Scientist: The target is Peptidase M43 pregnancy-associated plasma-A domain-containing protein.

Target sequence: MKFGLYTTIISALALICCSKPSEPEVVCGTRELNITKDAAVSQFFNLQNSFLSALPSTVYINVYIHVIKSTSGAADVTTSQINQQMDVLNAAFAASGFQFTLLSSTEVVNPSWYTVAYGSSEESLRKRALRRRTAKDLNMYFANIGGDLLGWATLPNEYSSDPKNDGVVILSQTVPGGSETNFNRGDTATHEVGHWLGLYHTFQGGCNENGGDFVLDTPAERTAASGCPTGRNTCTGAAFPGNDPINNYMDYTYDTCMSQFTPGQATRMKSLWGSYRAGQ

Starting minibinder: QFNPLDYKLTDEELEEVVENIKTTFPDAKEPAEDLLKKLKEMGGPSLAELNINMLEMMIKNLDKMYPEEQREDVKEAFEDLLEGFRLYKKANE

Predicted structure:
């Protein structure tokens, strides 16, 4: 057998391995999901659901924004875009009973923090150096993150074991008017703040009638939706009523497709706020 | 600023929660009834106080509520929640 045939096969496999996904993906910056713990927590609150969902309240969250720069020049995100991002968050969460107040926005020059990867030691060092206040305070980090990621977040139950790592990281180009096409209306931040308040993806657990994302009124969804695939229904049959929730902020659809959290998601966010953030 | 954890529960709301516990965990009927009696004696407990007392009872009665292989994980999850509510209550004493 000649080396030429093997070389051609190797080259073809290398090209296939280097192919990028067709769509950007939001990666949840969570630890390993422990289904038993999450189910127990969800069941605990479901024992109270009859009155928790009806409680009139607004949760007020103070926000500290950190804009990471590679050089001392202009930041990737303008003051106007930061204010628009806050408007987007407040519009998205209003029906769920949350309001966000920007207390500070600071610029930090650090080239190694500018392009930091998810889960790297540099990410941890950045957060530990910059994070402000306590469990109830949202810290958002805007940077030119890599790896085809739009952002990530830590979950509420992760705060107590590593308080200085708590927060939300956003690709700067996803802010309103940014250059990340289809993801530049500011709903990447909406999605990651949903995680920071305790929501999983709508496709978590796939077609699982017993609590994939631990929210009863989100239709089950086998895999992430991308684009805006109207009428998509990946979990069929009587056990899985409803089409895929492609308009939900916790899917992977375009910003123009996202428009809601459900009442059950609102109850979950408020419950986990009370448990993990309000008192600390 | 209103916090839902300060909401005061009525006897009717307490009865509904305990009925949900008994329905979900039939083997825990007696500790659930003891919880209801305790909560009613408090006279309009807050949601934080309800959550603390529920979690204390459930942690003590894991053997009536969860299979043995799940109990360590469930206990850890409930202890984390319990600590959070106790910290809230202490901060607002």
């Amino acid at each position: 057998m000649k080396f030429g045939l093997y070389t051609t096969i190797i080259s073809a496999l290398a090209l296939i391995c280097c192919s990028k996904p067709s769509e950007p993906e939001v990666v949840c910056g969570t630890r390993e999901l422990n289904i038993t713990k999450d189910a127990a927590v969800s069941q605990f609150f479901n024992l109270q659901n009859s009155f928790l969902s009806a409680l009139p309240s607004t949760v007020y969250i103070n926000v500290y924004i950190h804009v990471i720069k590679s050089t001392s020049g202009a930041a990737d995100v303008t003051t106007s875009q930061i204010n628009q991002q806050m408007d987007v968050l407040n519009a998205a969460f209003a029906a769920s009973g949350f309001q966000f107040t920007l207390l500070s926005s600071t610029e930090v020059v650090n080239p190694s923090w500018y392009t930091v990867a998810y889960g790297s030691s540099e990410e941890s060092l950045r957060k530990r150096a910059l994070r402000r206040r306590t469990a109830k305070d949202l810290n958002m980090y805007f940077a030119n993150i890599g790896g085809d990621l739009l952002g990530w977040a830590t979950l509420p139950n992760e705060y107590s074991s590593d308080p200085k790592n708590d927060g939300v990281v956003i690709l700067s180009q996803t802010v309103p008017g940014g250059s990340e096409t289809n993801f530049n209306r500011g709903d990447t931040a909406t999605h990651e703040v949903g995680h920071w308040l305790g929501l999983y993806h709508t496709f978590q657990g796939g077609c699982n009638e017993n609590g994939g994302d631990f929210v009863l009124d989100t239709p089950a969804e086998r895999t992430a939706a991308s684009g805006c695939p109207t009428g998509r229904n990946t979990c069929t049959g009587a056990a899985f009523p409803g089409n895929d929730p492609i308009n939900n902020y916790m899917d992977y659809t375009y910003d123009t497709c996202m428009s809601q959290f459900t009442p059950g998601q609102a109850t979950r966010m408020k419950s986990l706020w009370g448990s993990y953030r309000a008192g600390q | 600023q209103f916090n839902p954890l300060d909401y005061k529960l009525t006897d009717e709301e307490l009865e509904e929660v305990v009925e949900n516990i008994k329905t979900t965990f039939p083997d825990a009927k007696e500790p659930a009834e003891d919880l209801l009696k305790k909560l009613k004696e408090m006279g309009g407990p807050s949601l934080a106080e309800l959550n603390i007392n529920m979690l204390e009872m459930m942690i003590k009665n894991l053997d009536k509520m969860y299979p043995e292989e799940q109990r360590e994980d469930v206990k850890e999850a409930f202890e984390d929640l319990l600590e959070g509510f106790r910290l809230y209550k202490k901060a607002n004493e």

Colleague: Every structure and binding effect here is computed, not measured.

Scientist: The first round makes binder edits V17Y and L55E. V17, in helix 1, touches target Q48 and F51; L55, in helix 3, touches target F44.

Colleague: Predicted affinity is essentially unchanged, so neither stays. The tyrosine also reaches target L47 and the glutamate still meets target F44, but a few contacts elsewhere disappear.

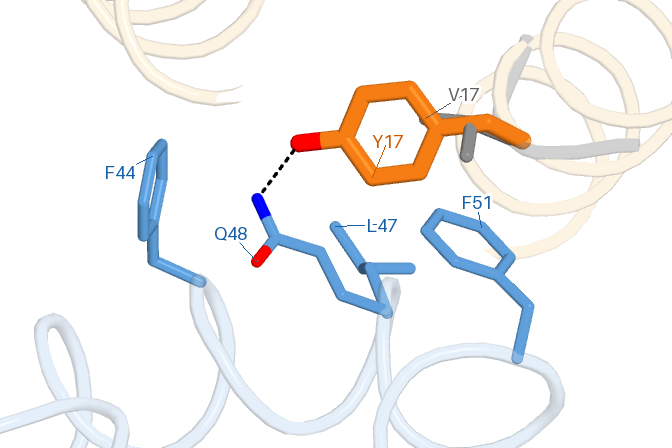
V17Y near target F44, L47, Q48 and F51, with old side chains gray, new ones orange and target residues blue. These views use one predicted model apiece and draw its polar contacts as dashes; the text counts only contacts that most of the models share.

Scientist: Next come E76M, F78H and L81Y, in helix 4. E76 forms a salt bridge with target K37, F78 touches target A40, and L81 sits against target V41, F44, F45 and Y276.

Colleague: The calculation strongly disfavors them, and no reliable binding arrangement emerges. Losing a charge pair while putting polar groups against a greasy surface could explain it.

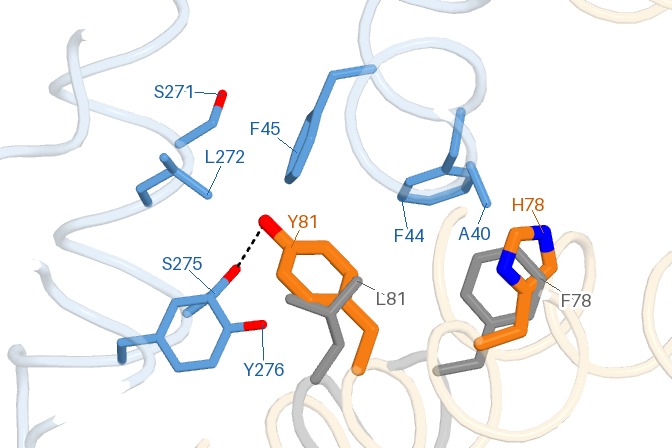
L81Y and F78H near target A40, F44, F45 and Y276.

Scientist: What about D27K and Y88W? Loop residue D27 has no lasting contact; Y88, in helix 4, lies on target A278 and G279.

Colleague: The pair is predicted to bind more tightly and becomes the running best. K27 stays uninvolved, W88 keeps the same partners, and binder L50 now meets target F51. A broader ring may cover those small target residues better, though the charge reversal could also contribute.

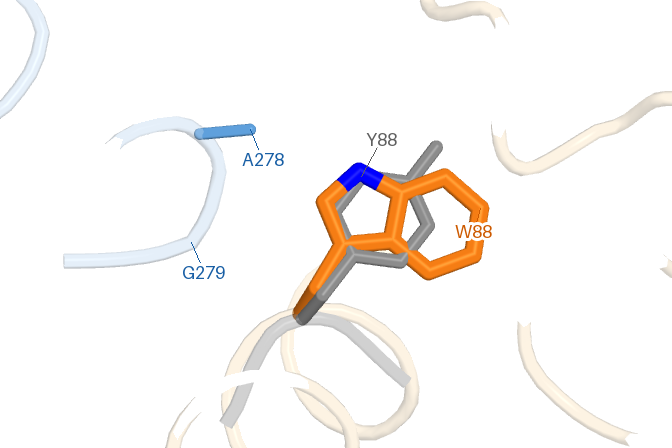
Y88W beside target A278 and G279.

Scientist: Then P4F, D6N and Q70E. In the opening loop, P4 grazes target L55 and S57 while D6 makes no steady contact. Q70, in helix 4, touches target T36.

Colleague: Predicted affinity is higher, and all three carry forward. F4 reaches target V59 and K270, while the other two positions' contacts are unchanged. Burying a ring there plausibly helps, but it isn't tested alone.

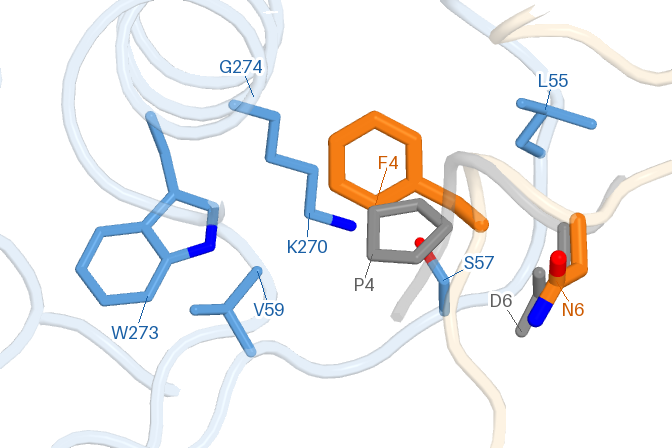
P4F and D6N near target L55, S57, V59, K270 and W273.

Scientist: And E13Q with L81F? E13, in helix 1, rests on target F51; L81 occupies the patch around target F44 and F45.

Colleague: They are predicted to destabilize the complex greatly. Q13 keeps its partner and F81 adds target S275, but binder F85 loses target F45. Both rings tried at 81 accompany large setbacks, suggesting that leucine's shape suits the space.

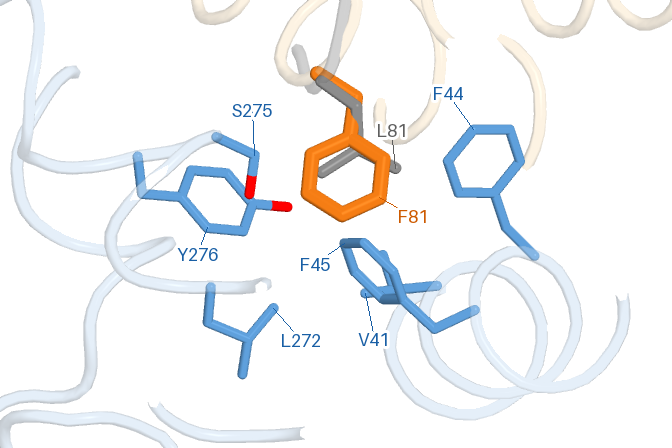
L81F among target V41, F44, F45, S275 and Y276.

Scientist: Now L5W, I21Y and W88L. Loop residue L5 touches target G274, helix 1's I21 touches target L47, and W88 covers target A278 and G279.

Colleague: Predicted binding hardly moves, so the running best stands. W5 adds target S271, Y21 keeps its partner, and L88 adds target G274. These sites may tolerate different hydrophobic shapes, or gains and losses may cancel.

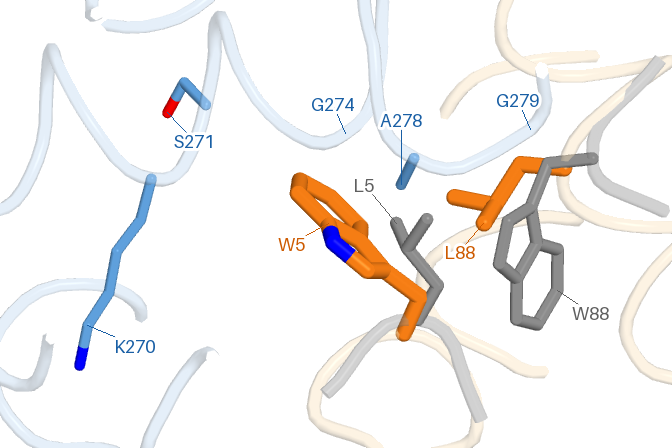
W88L and L5W near target S271, G274, A278 and G279.

Scientist: How about L50I, E69Y and F78V? L50, in helix 3, brushes target Q48 and F51. In helix 4, E69 has no steady partner and F78 meets target A40.

Colleague: This variant is predicted to bind far more weakly, and it docks differently. I50 just grazes target F44, while Y69 and V78 hold no contact. Valine may be too short, and side chains that branch near the backbone, like valine and isoleucine, suit helices less well.

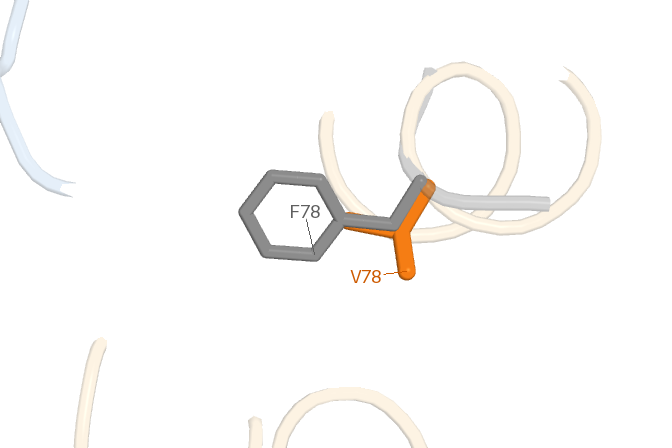
F78V, with the old binder overlaid on the new pose and no target residue close enough to draw.

Scientist: Suppose L50I comes with G84A instead? G84, in helix 4, lightly touches target S275 and Q280.

Colleague: Predicted affinity is much lower. I50 loses contact, A84 additionally brushes target Y276, and binder L81 loses target V41. Even a methyl group might nudge helix 4 aside, though L50I could be responsible.

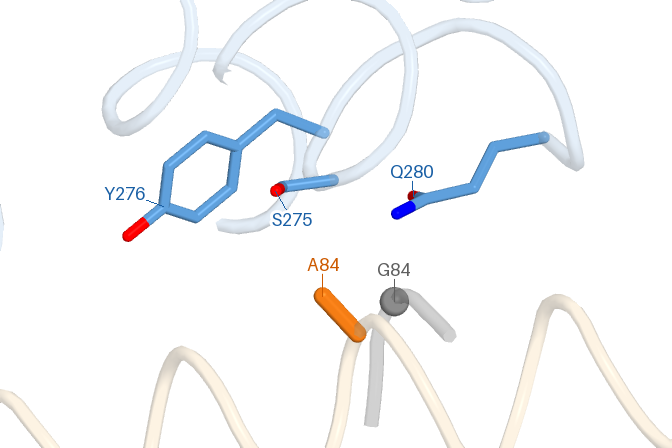
G84A beside target S275, Y276 and Q280.

Scientist: Take L9Q, N51A and G84S. Loop residue L9 leans on target F51, and G84 skims the surface. N51, in helix 3, touches target F44 and hydrogen-bonds to target Q48.

Colleague: They are predicted to impair binding severely, with the binder repositioned. Q9 and S84 have no steady partners; A51 retains only target F44. Removing a hydrophobic contact and a hydrogen bond together may loosen its seating.

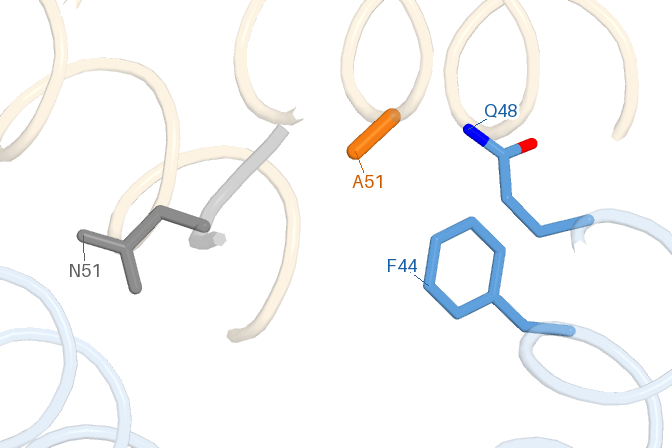
N51A near target F44 and Q48, with the old binder overlaid on the new pose.

Scientist: What of L5F, M54F and E70Q? L5 touches target G274, and E70 target T36. M54, in helix 3, spans target F44, L47 and Q48.

Colleague: The set is heavily disfavored by the calculation. All three keep their partners and F5 adds target S271, but binder I21 and M58 both lose target L47. A rigid ring replacing flexible methionine may push these neighbors away.

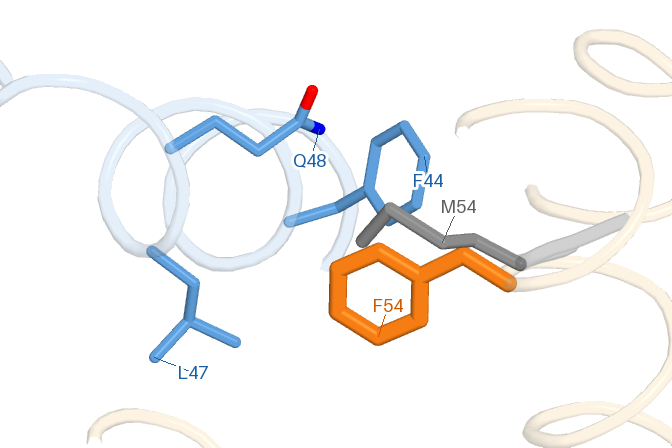
M54F against target F44, L47 and Q48.

Scientist: Next, Y7A, E70T and G84R. Loop residue Y7 lies on target L55, E70 on target T36, and G84 skims target S275 and Q280.

Colleague: Predicted affinity is lower. R84 hydrogen-bonds to target S160 and touches target Y276, and T70 keeps its partner. However, A7 scarcely reaches target L55, and binder F85 and W88 each lose a contact. The new bond apparently cannot offset the lost packing.

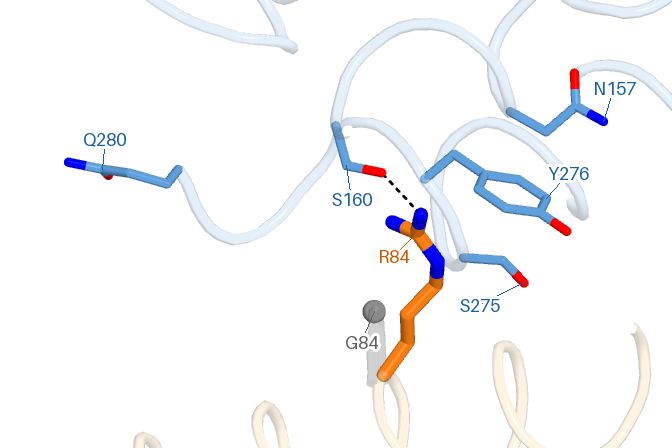
G84R near target S160, S275, Y276 and Q280.

Scientist: And N51S, E70Q and L87S? N51 engages target F44 and Q48, E70 target T36, and helix 4's L87 target Q280.

Colleague: The complex is predicted to be sharply destabilized. S51 keeps the hydrogen bond but loses target F44, Q70 holds its contact, and S87 lets go. Alanine and serine each preserve only half of asparagine's role at 51, so both halves may matter.

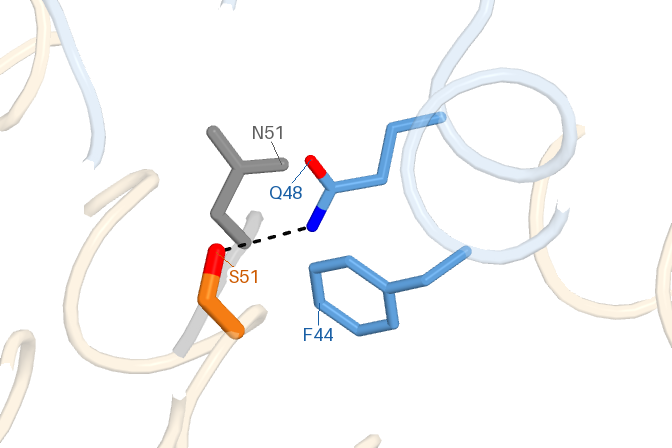
N51S beside target F44 and Q48.

Scientist: Then E13I and A77L. E13 touches target F51; A77, in helix 4, touches target K37.

Colleague: Binding is predicted to be much weaker. I13 keeps its partner and L77 adds target A40 and V41, yet binder L81 loses target F44. Leucine may wedge the helix away, although both replacements of E13 also accompany large losses.

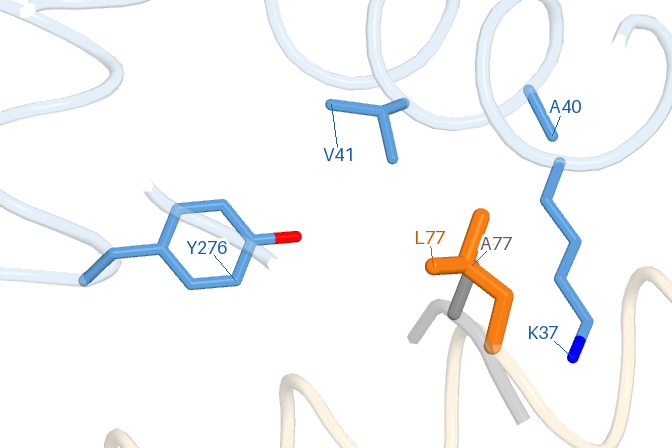
A77L near target K37, A40 and V41.

Scientist: What happens with N3S and G44Q? Both are loop positions without lasting target contacts.

Colleague: The calculation favors them, giving a new running best. Neither new residue engages the target, and binder F2 loses target S57. The contacts don't explain this gain.

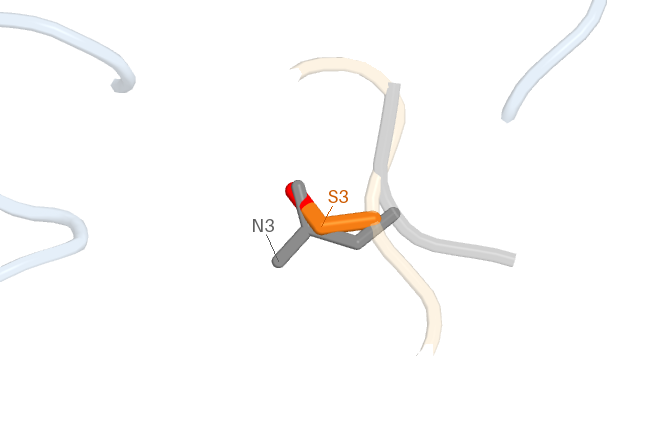
N3S, with no target residue close enough to draw.

Scientist: Now F4E, A48V and E83R. F4 by now touches target L55, V59, K270 and W273. A48 in helix 3 and E83 in helix 4 have no steady partners.

Colleague: They are predicted to improve binding and are kept. E4 touches target L55 and hydrogen-bonds to target S57, V48 makes no contact, and R83 grazes target S160. Meanwhile, binder F2 takes over target V59, K270 and W273. That patch seems to welcome a ring from either position, though no single edit can be credited.

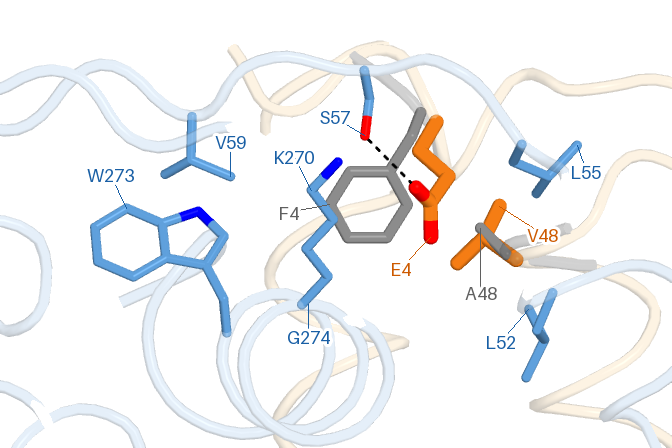
F4E and A48V near target L52, L55, S57, V59, K270 and W273.

Scientist: Which design is best overall?

Colleague: That last one, predicted to bind far more tightly than the start, with a confidently modeled interface. It carries N3S, P4E, D6N, D27K, G44Q, A48V, Q70E, E83R and Y88W.

Final sequence: QFSELNYKLTDEELEEVVENIKTTFPKAKEPAEDLLKKLKEMGQPSLVELNINMLEMMIKNLDKMYPEEEREDVKEAFEDLLRGFRLWKKANE

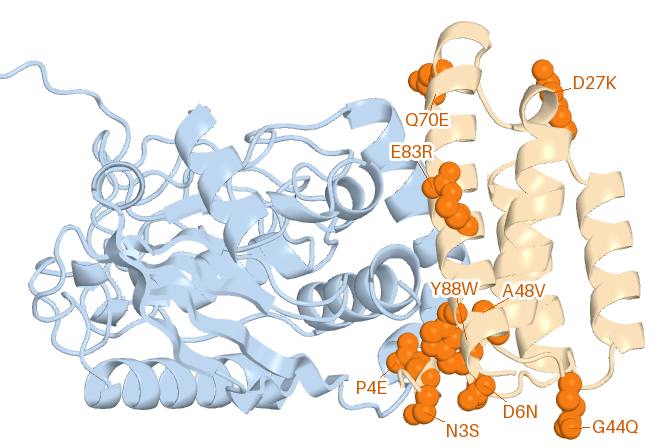
The final complex, with the target pale blue, the binder pale orange and side chains differing from the start as orange spheres.

Scientist: So what does this target want from a binder?

Colleague: The predictions favor well-fitted hydrophobic side chains along the target's F44, F45, L47 and F51: binder L9, V17, M54, M58, L81 and F85. They also favor aromatic binder residues: F2 against target V59, K270 and W273, Y7 against target L55, and W88 over target A278 and G279, where leucine also seems tolerated.

Among polar contacts, the favored design pairs binder N51 with target Q48, binder E4 with target S57, and binder E76 with target K37. It keeps glutamate at binder 13 and 70, and small residues at 77 and 84.

The predictions argue against rings at binder 54 or 81, isoleucine at 50, shortening N51 and replacing F78, though each warning comes from combined edits. Extra contacts at one position often accompany losses elsewhere, so the fit of the whole interface appears to matter more than added bulk.